Changing an antibody Fv against a Bacteroides KilA-N domain protein

A leucine on the first strand of the target, a KilA-N domain protein from Bacteroides, sits at the middle of this site, where the starting antibody Fv meets both its side chain and its backbone. Every structure and effect described here comes from computer prediction, not measurement.

Target sequence: MAELRILDFNGTQVSFVVGGRTVLVCVSELSKSLTKAQQPSRWLATKQAKELIRQISQMKRIQVESLVNVRHGGVINGTWMYAEVAVAYAKWLSPEIGKNCSEGIKEVIGVKTSK

Starting Fv: VH: QVQLVQSGAEVKKPGSSVKVSCKASGGSISDFQLSWVRQAPGQGLEWMGWIITSEELVNYAQKFQGRVIITADESSNTAYMELNSLKSEDTAVYYCAKRRQDEDDDDLLSAGYALDIWGQGTMVTVSS VL: DIVLTQTPLSLPVSLGDQASISCRSSQSLVDSKGNNALHWYLQKPGQSPKLLIYKASNRASGVPDRFSGSGSGTDFTLKISRVEAEDLGVYFCSQNIRISSITFGAGTKLELK

This is the structural model for those sequences.
């Protein structure tokens, strides 16, 4: 049984799904009020993102399809990313969004920040 | 026609736990979103969380985070709500309630829904 | 959290009166589809809550047409055109503009004078 957690960052709600040792982030919620050029599909198309995702896939032995999932219709619409991939996208958007994403992941897994 | 029938009243001591059941009929629990809502004597309504069994997904109100566990058993068509570390302020009637589904609303994770079918309620009294 | 303020908290009536109950939200309840995530329930003495109105103005199945809901955004009204004895009880408004947070108003007790 996975748990849906929704955290608020200055009026922007971001959804997290926590199951066992995994955290998925609905990153399309991070960018919904931002420009077309800032949407997940635009970052995913960059050479930098493709190389990063490939490296994470190899290092963690996780298929690319499990690191990034786009849902159309059904239960939860949006682009979902594994925690490490989500942080990279969020940092690409801005330092502030990157910080919020990282803090959200730590909050939903119960890790206390040191310093 | 969906109906929700809950387990009977319980008297509990502070510090213990309670587990309330909610059995569905006239429909499969795997097709619904079910919420738990409580009402202290003479008080208003307080939402506790929901479960979507088909998605193996739960969501808890922040007030109950860490104390409430919502589960379901598809084979018995029954949902459960367990509340731990009971205090006297947990004395309340506990309801299960089904999300209303519109004809063109097949997304159980969209907001803006009402609760259209309620169980009869389960009185839980916490006293020494 | 989003606060719902109901007025009045107690509404004494005679049978046959028109009744009007207000619910005010601290934030807009209009969703991305233009629907209002505001609902009305009646809890009769000794009973579970029963859905009356969903999405501000839609009557639930089996609800008599003397009940009507109106309003949008932050201000909502439930009206009963002719109060009957079976209408007595406590009326709650409820909102869930977000999936993870459902809140209820404090209730309005409709009672005989």
């Amino acid at each position: 049984m996975a748990e849906l957690r929704i955290l608020d960052f200055n009026g922007t709600q971001v959804s997290f799904v926590v199951g066992g040792r995994t955290v998925l982030v609905c990153v399309s919620e991070l960018s919904k009020s931002l420009t077309k050029a800032q949407q997940p599909s635009r970052w995913l198309a960059t050479k930098q993102a493709k190389e990063l995702i490939r490296q994470i896939s190899q290092m963690k032995r996780i298929q690319v399809e499990s690191l990034v999932n786009v849902r159309h219709g059904g239960v939860i619409n949006g682009t979902w990313m594994y925690a490490e991939v989500a942080v990279a996208y969020a940092k690409w958007l801005s330092p502030e969004i990157g910080k919020n994403c990282s803090e959200g992941i730590k909050e939903v897994i119960g890790v206390k920040t040191s310093k | 026609q969906v109906q929700l029938v809950q387990s009977g009243a319980e008297v509990k001591k502070p510090g213990s736990s309670v587990k309330v059941s909610c059995k569905a009929s006239g429909g499969s629990i795997s097709d619904f979103q079910l919420s738990w809502v409580r009402q202290a004597p003479g008080q208003g309504l307080e939402w506790m969380g929901w479960i979507i069994t088909s998605e193996e997904l739960v969501n808890y109100a922040q007030k109950f985070q860490g104390r409430v566990i919502i589960t379901a058993d598809e084979s018995s068509n029954t949902a459960y709500m367990e509340l731990n570390s009971l205090k006297s302020e947990d004395t309340a009637v506990y309801y299960c309630a089904k999300r209303r589904q519109d004809e063109d609303d097949d997304d159980l994770l969209s907001a803006g829904y009402a609760l259209d079918i309620w169980g009869q309620g389960t009185m839980v009294t916490v006293s020494s | 959290d989003i606060v719902l303020t109901q007025t009045p908290l107690s509404l004494p009536v005679s049978l046959g009166d028109q009744a009007s109950i207000s619910c005010r939200s601290s934030q807009s309840l209009v969703d991305s589809k233009g629907n209002n995530a505001l609902h009305w329930y009646l809890q009769k003495p000794g009973q579970s809550p029963k859905l009356l109105i969903y999405k501000a103005s839609n009557r639930a199945s089996g609800v008599p047409d003397r009940f009507s809901g109106s309003g949008s955004g932050t201000d909502f009204t439930l009206k009963i055109s002719r109060v009957e004895a079976e209408d007595l009880g406590v009326y709650f408004c409820s909102q869930n503009i977000r999936i993870s947070s459902i809140t209820f108003g404090a209730g309005t007790k409709l009672e005989l004078k």

HC and LC mark the binder's heavy and light chains, each numbered sequentially. At the start, HC Glu56 and Val58 in CDR-H2 pair backbone to backbone with the target strand carrying Ala2 and Leu4. CDR-H3 rests on the target loop at Val75 and Ile76, and CDR-L3 meets target Ile6 and Gln13. Each step is made from, and compared with, the baseline, meaning the best design so far.

Step 1. Q: HC Leu108 in CDR-H3 has no steady contact with the target. What does HC p.Leu108Tyr do? A: The change is computed to be about neutral and is not kept. The tyrosine only grazes target Gly74, probably too little contact to matter.

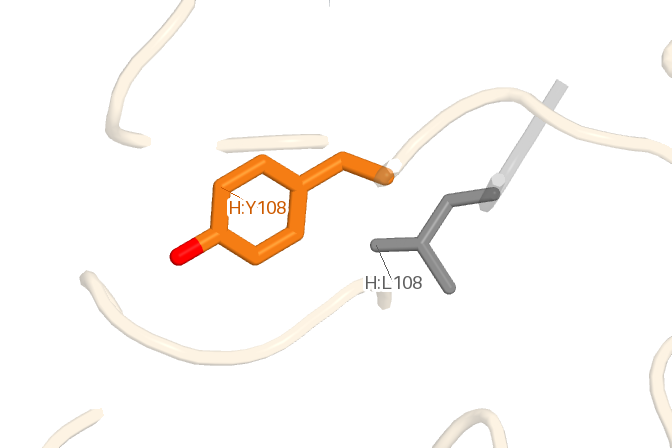
HC p.Leu108Tyr, with the old side chain gray and the new one orange; target residues are blue in close-ups, but none is near enough to appear here. Here and below, any dashes link polar atoms that lie close in one sampled model; some don't hold up in repeat predictions, and the text doesn't count them.

Step 2. Q: HC Asn59 in CDR-H2 hydrogen-bonds to the backbone of target Leu4, while HC Asp106 in CDR-H3 has no stable partner on the target. What follows from HC p.Asn59Leu with HC p.Asp106Arg? A: The pair is computed to be favorable and becomes the baseline. HC Leu59 packs against target Leu4, HC Arg106 makes no steady contact, and HC Leu57 loses touch with target Glu3. Nonpolar packing between leucines plausibly outweighs the lost hydrogen bond, though neither change is tested alone.

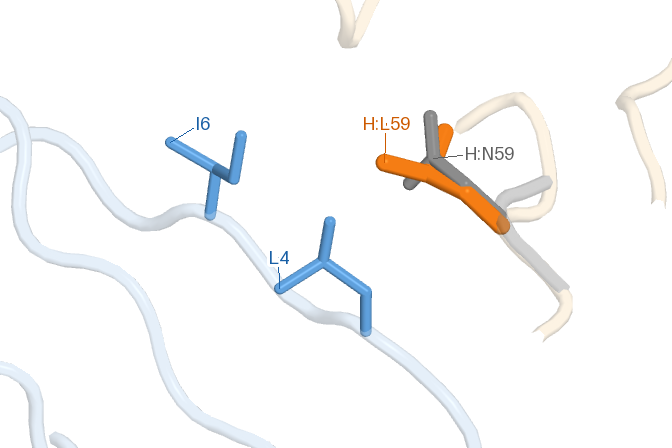
HC p.Asn59Leu beside target Leu4 and Ile6.

Step 3. Q: In CDR-H2, HC Glu56 touches target Met1 and pairs with the backbone of Ala2, while HC Leu57 lies against target Ala2, Leu4 and Val17. How do HC p.Glu56Tyr and HC p.Leu57Tyr fare together? A: They are computed to be strongly unfavorable, so the baseline stands. No reliable pose emerges. Two large rings may crowd the strand pairing, but there are no trustworthy contacts to confirm this.

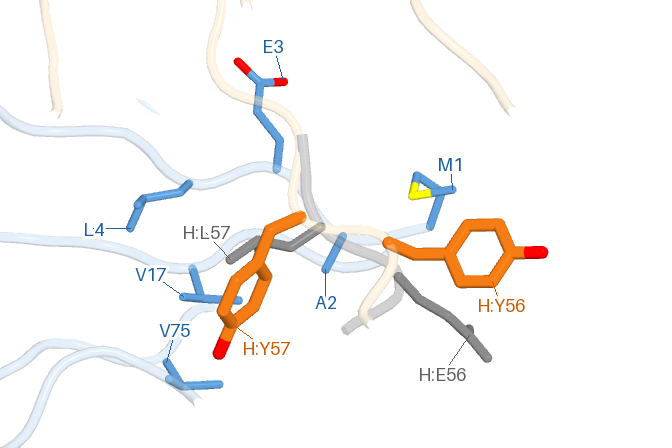
HC p.Glu56Tyr and p.Leu57Tyr laid onto the earlier pose, near target Met1, Ala2, Leu4 and Val17.

Step 4. Q: LC Ile99 in CDR-L3 rests on target Ile6. What is the effect of LC p.Ile99Val? A: Essentially no difference is computed, and isoleucine stays. Valine, one carbon smaller, only brushes target Ile6, suggesting that this particular contact contributes little.

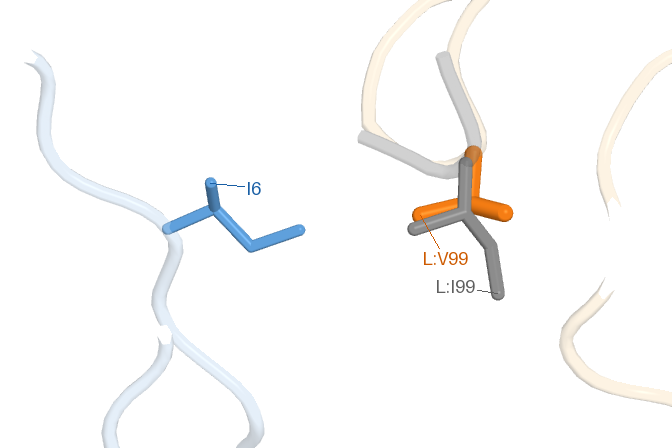
LC p.Ile99Val beside target Ile6.

Step 5. Q: HC Glu55 in CDR-H2 skims target Val75, and HC Leu57 contacts target Ala2, Leu4 and Val17. What happens with HC p.Glu55Asp plus HC p.Leu57Met? A: A strongly unfavorable effect is computed, and both are dropped. The binder cannot be placed with confidence, so contacts cannot show whether the shorter acid, the flexible methionine or both are responsible.

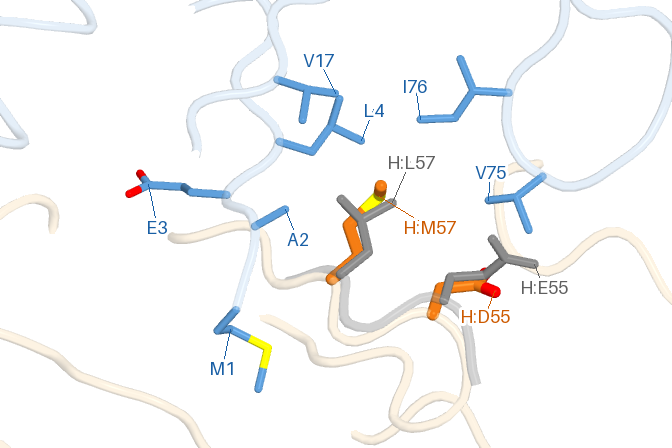
HC p.Glu55Asp and p.Leu57Met with target Ala2, Leu4, Val17, Val75 and Ile76.

Step 6. Q: LC Arg98 in CDR-L3 hydrogen-bonds to target Gln13, and HC Leu57 sits among target Ala2, Leu4 and Val17. What comes of HC p.Leu57Met with LC p.Arg98Lys? A: The baseline holds, as this pair is computed to be unfavorable. Methionine keeps target Leu4 but trades Ala2 and Val17 for Val75, and lysine touches Gln13 without the hydrogen bond. Either loss could matter. Since methionine permits a pose here, HC Asp55 probably contributes to the larger setback in step 5.

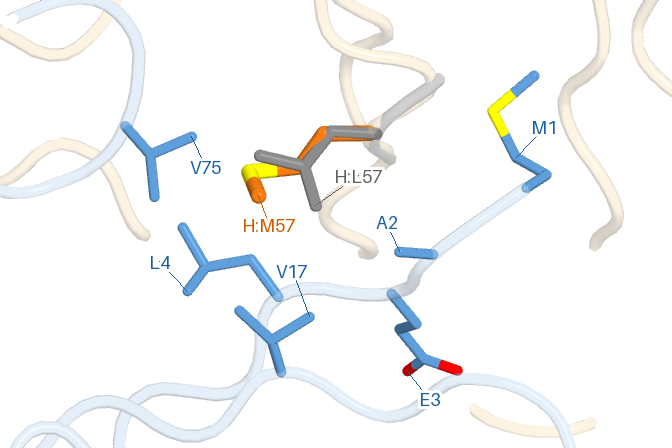
HC p.Leu57Met among target Ala2, Leu4, Val17 and Val75.

Step 7. Q: HC Leu59 packs against target Leu4, and HC Ala111 in CDR-H3 lacks a steady target contact. What do HC p.Leu59Asn and HC p.Ala111Val do? A: Together they are computed to be unfavorable and are set aside. Asparagine regains its hydrogen bond to the target Leu4 backbone, HC Leu57 again touches target Glu3, and the valine finds no lasting partner. Read with step 2, this suggests that leucine suits HC position 59 better, although an indirect effect of the valine remains possible.

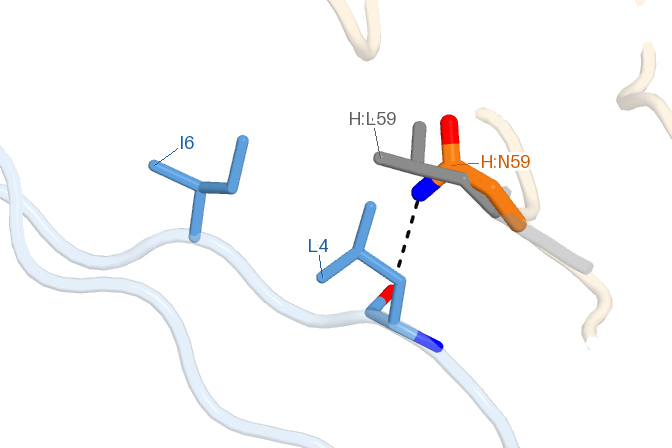
HC p.Leu59Asn beside target Leu4 and Ile6.

Step 8. Q: HC Glu55 lightly touches target Val75, while HC Leu57 meets target Ala2, Leu4 and Val17. How does HC p.Glu55Phe with HC p.Leu57Phe compare? A: This variant is computed to be strongly unfavorable and is discarded. It has no dependable pose. As in step 3, two aromatic rings may be more than this stretch of CDR-H2 can accommodate.

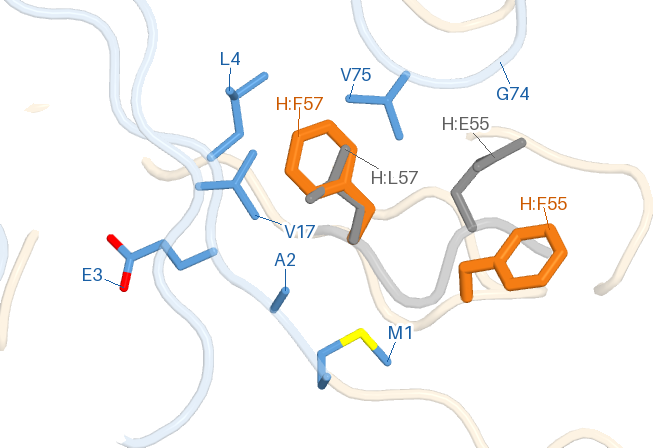
HC p.Glu55Phe and p.Leu57Phe laid onto the earlier pose, near target Ala2, Leu4, Val17, Gly74 and Val75.

Step 9. Q: With HC Leu57 still against target Ala2, Leu4 and Val17, what does HC p.Leu57Val do alone? A: It is computed to be unfavorable, so leucine remains. Valine touches target Leu4 and Ile76 but misses Ala2 and Val17. New contacts from HC Glu55 to target Ile76 and from HC Leu108 to target Val75 do not compensate. This isolated change suggests that leucine's reach and shape fit the nonpolar patch.

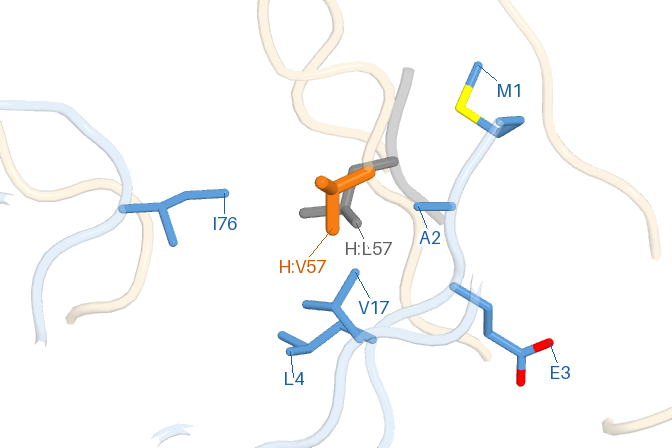
HC p.Leu57Val with target Ala2, Leu4, Val17 and Ile76.

Step 10. Q: HC Glu55 grazes target Val75, and HC Arg99 in CDR-H3 makes no consistent target contact. What results from HC p.Glu55Leu and HC p.Arg99Gly? A: The computed effect is unfavorable, and neither is retained. Neither new residue holds a target contact, so the interface explains little. Losing the acid may cost electrostatic attraction, or glycine may loosen CDR-H3.

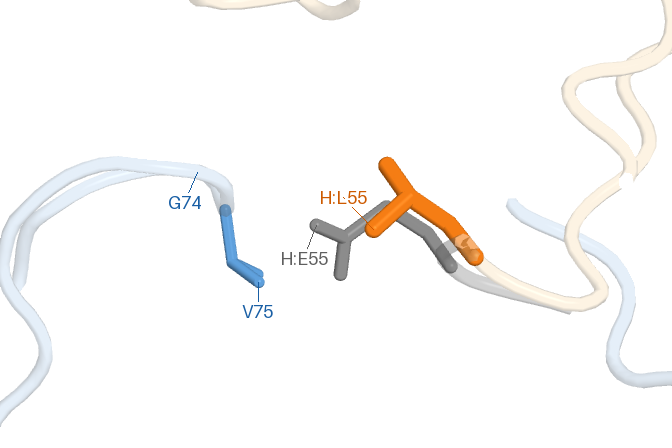
HC p.Glu55Leu near target Gly74 and Val75.

Step 11. Q: HC Leu57 covers target Ala2, Leu4 and Val17; HC Val58 touches target Met1 and Glu3 and pairs with the backbones of Ala2 and Leu4. What about HC p.Leu57Ile with HC p.Val58Ile? A: These changes are computed to be unfavorable and are not carried forward. HC Ile58 preserves the backbone bonds but loses target Glu3. HC Ile57 touches target Leu4 and Val75, leaving Ala2 and Val17. Isoleucine is the same size as leucine, so branching may matter, though the two changes are not separated.

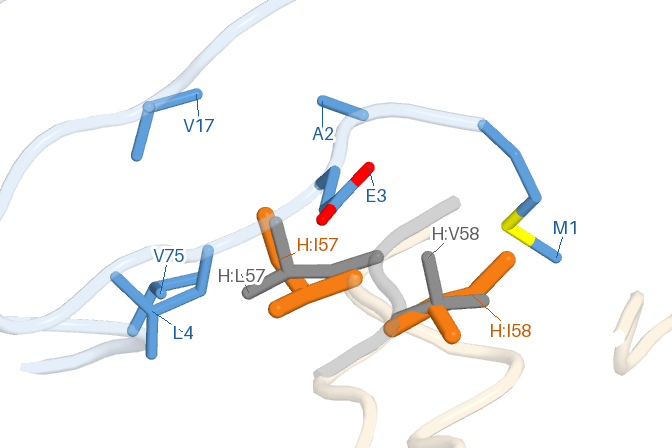
HC p.Leu57Ile and p.Val58Ile with target Met1, Ala2, Glu3, Leu4, Val17 and Val75.

Step 12. Q: LC Ile99 and Ser100 in CDR-L3 both lie against target Ile6. What do LC p.Ile99Arg and LC p.Ser100Asp bring? A: Computed to be strongly favorable, they form the new baseline. Both still touch target Ile6, and the arginine adds a hydrogen bond to Ser15 and a salt bridge to Glu29 on a target helix. Elsewhere, HC Leu108 gains a backbone hydrogen bond with target Val75, HC Glu55 reaches target Ile76 and HC Leu57 regains target Glu3, while HC Gln65 leaves target Arg5. The new charge pair is a likely reason, but the aspartate's share is unknown.

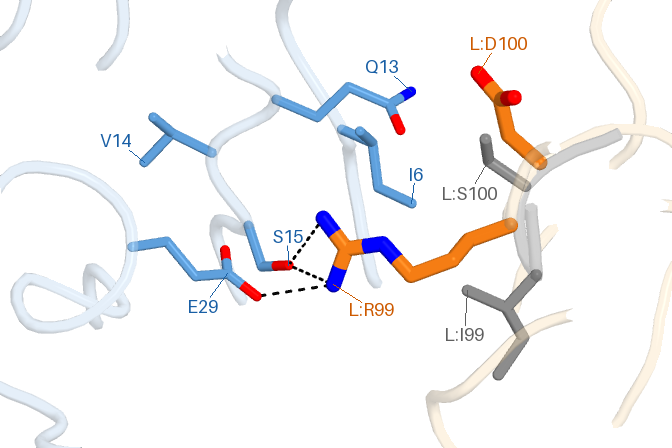
LC p.Ile99Arg and p.Ser100Asp with target Ile6, Gln13, Ser15 and Glu29.

Step 13. Q: LC Arg99 now engages target Ile6, Ser15 and Glu29. How does LC p.Arg99Lys fare? A: Lysine is computed to be favorable and enters the baseline. It keeps the packing on target Ile6 and the salt bridge to Glu29, exchanging the Ser15 bond for a backbone hydrogen bond with Gln13. HC Leu109 also gains contact with target Leu4. The slimmer positive side chain may let the loop settle better while still pairing with the acid.

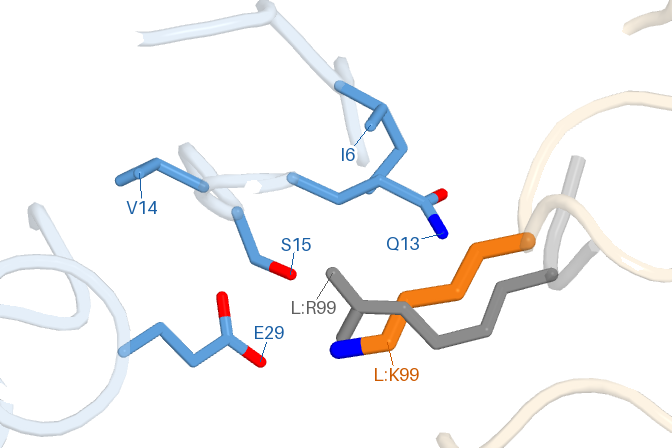
LC p.Arg99Lys with target Ile6, Gln13, Ser15 and Glu29.

Step 14. Q: HC Leu57 contacts target Ala2, Glu3, Leu4 and Val17, and HC Val58 touches target Met1 and Glu3 while pairing with the strand. What follows from HC p.Leu57Phe with HC p.Val58Tyr? A: The combination is computed to be unfavorable, leaving the baseline in place. Tyrosine keeps the backbone bonds, while phenylalanine touches target Ala2, Val17 and Ile76 but loses Glu3 and Leu4. HC Glu56 and Arg106 gain hydrogen bonds to the target backbone, but HC Ile52 leaves target Val75 and HC Tyr60 leaves target Glu3. The rings probably disturb the packing around them.

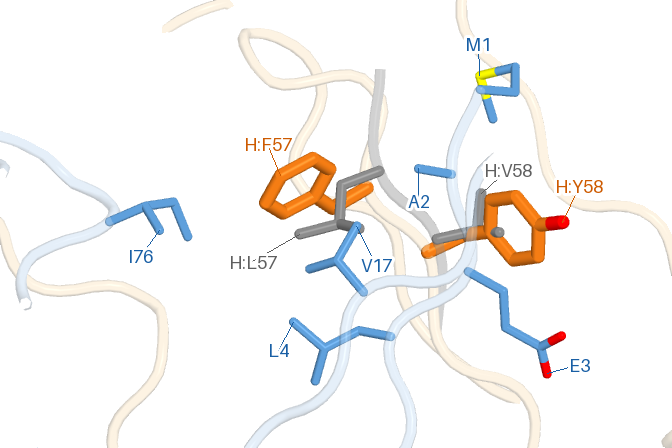
HC p.Leu57Phe and p.Val58Tyr with target Met1, Ala2, Glu3, Leu4, Val17 and Ile76.

The best design comes from step 13 and carries HC p.Asn59Leu, HC p.Asp106Arg, LC p.Ile99Lys and LC p.Ser100Asp. It is computed to be far more favorable than the start, with a confidently predicted interface.

Final Fv: VH: QVQLVQSGAEVKKPGSSVKVSCKASGGSISDFQLSWVRQAPGQGLEWMGWIITSEELVLYAQKFQGRVIITADESSNTAYMELNSLKSEDTAVYYCAKRRQDEDDRDLLSAGYALDIWGQGTMVTVSS VL: DIVLTQTPLSLPVSLGDQASISCRSSQSLVDSKGNNALHWYLQKPGQSPKLLIYKASNRASGVPDRFSGSGSGTDFTLKISRVEAEDLGVYFCSQNIRKDSITFGAGTKLELK

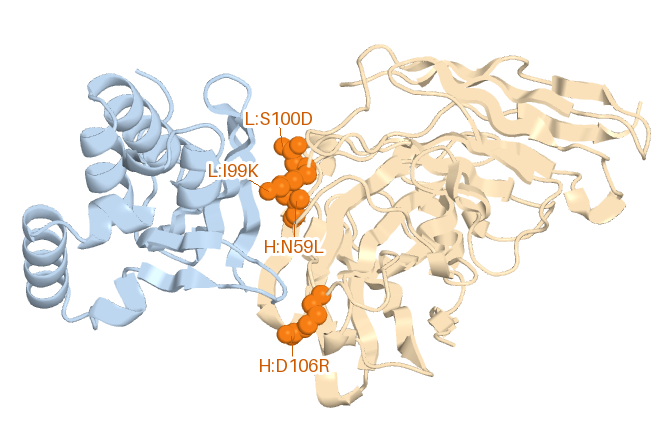
The whole final complex, with the target pale blue, the binder pale orange and side chains that differ from the start as orange spheres.

The predictions favor a binder that pairs its backbone at HC positions 56 and 58 with the target's first strand and surrounds target Leu4 with nonpolar side chains: HC Trp50, Leu57, Leu59 and Leu109. At LC position 99 they favor a positive charge facing target Glu29, lysine over arginine, tested only alongside LC Asp100. The final model also has salt bridges from HC Glu55 to target Arg71 and from LC Arg98 to target Asp8, which argues for keeping those charges.

The predictions disfavor replacing HC Leu57: every variant that does so fares worse, though only valine is tested alone, and no substitute is seen to span target Ala2, Leu4 and Val17 together. They also weigh against adding pairs of aromatic rings at HC positions 55 to 58.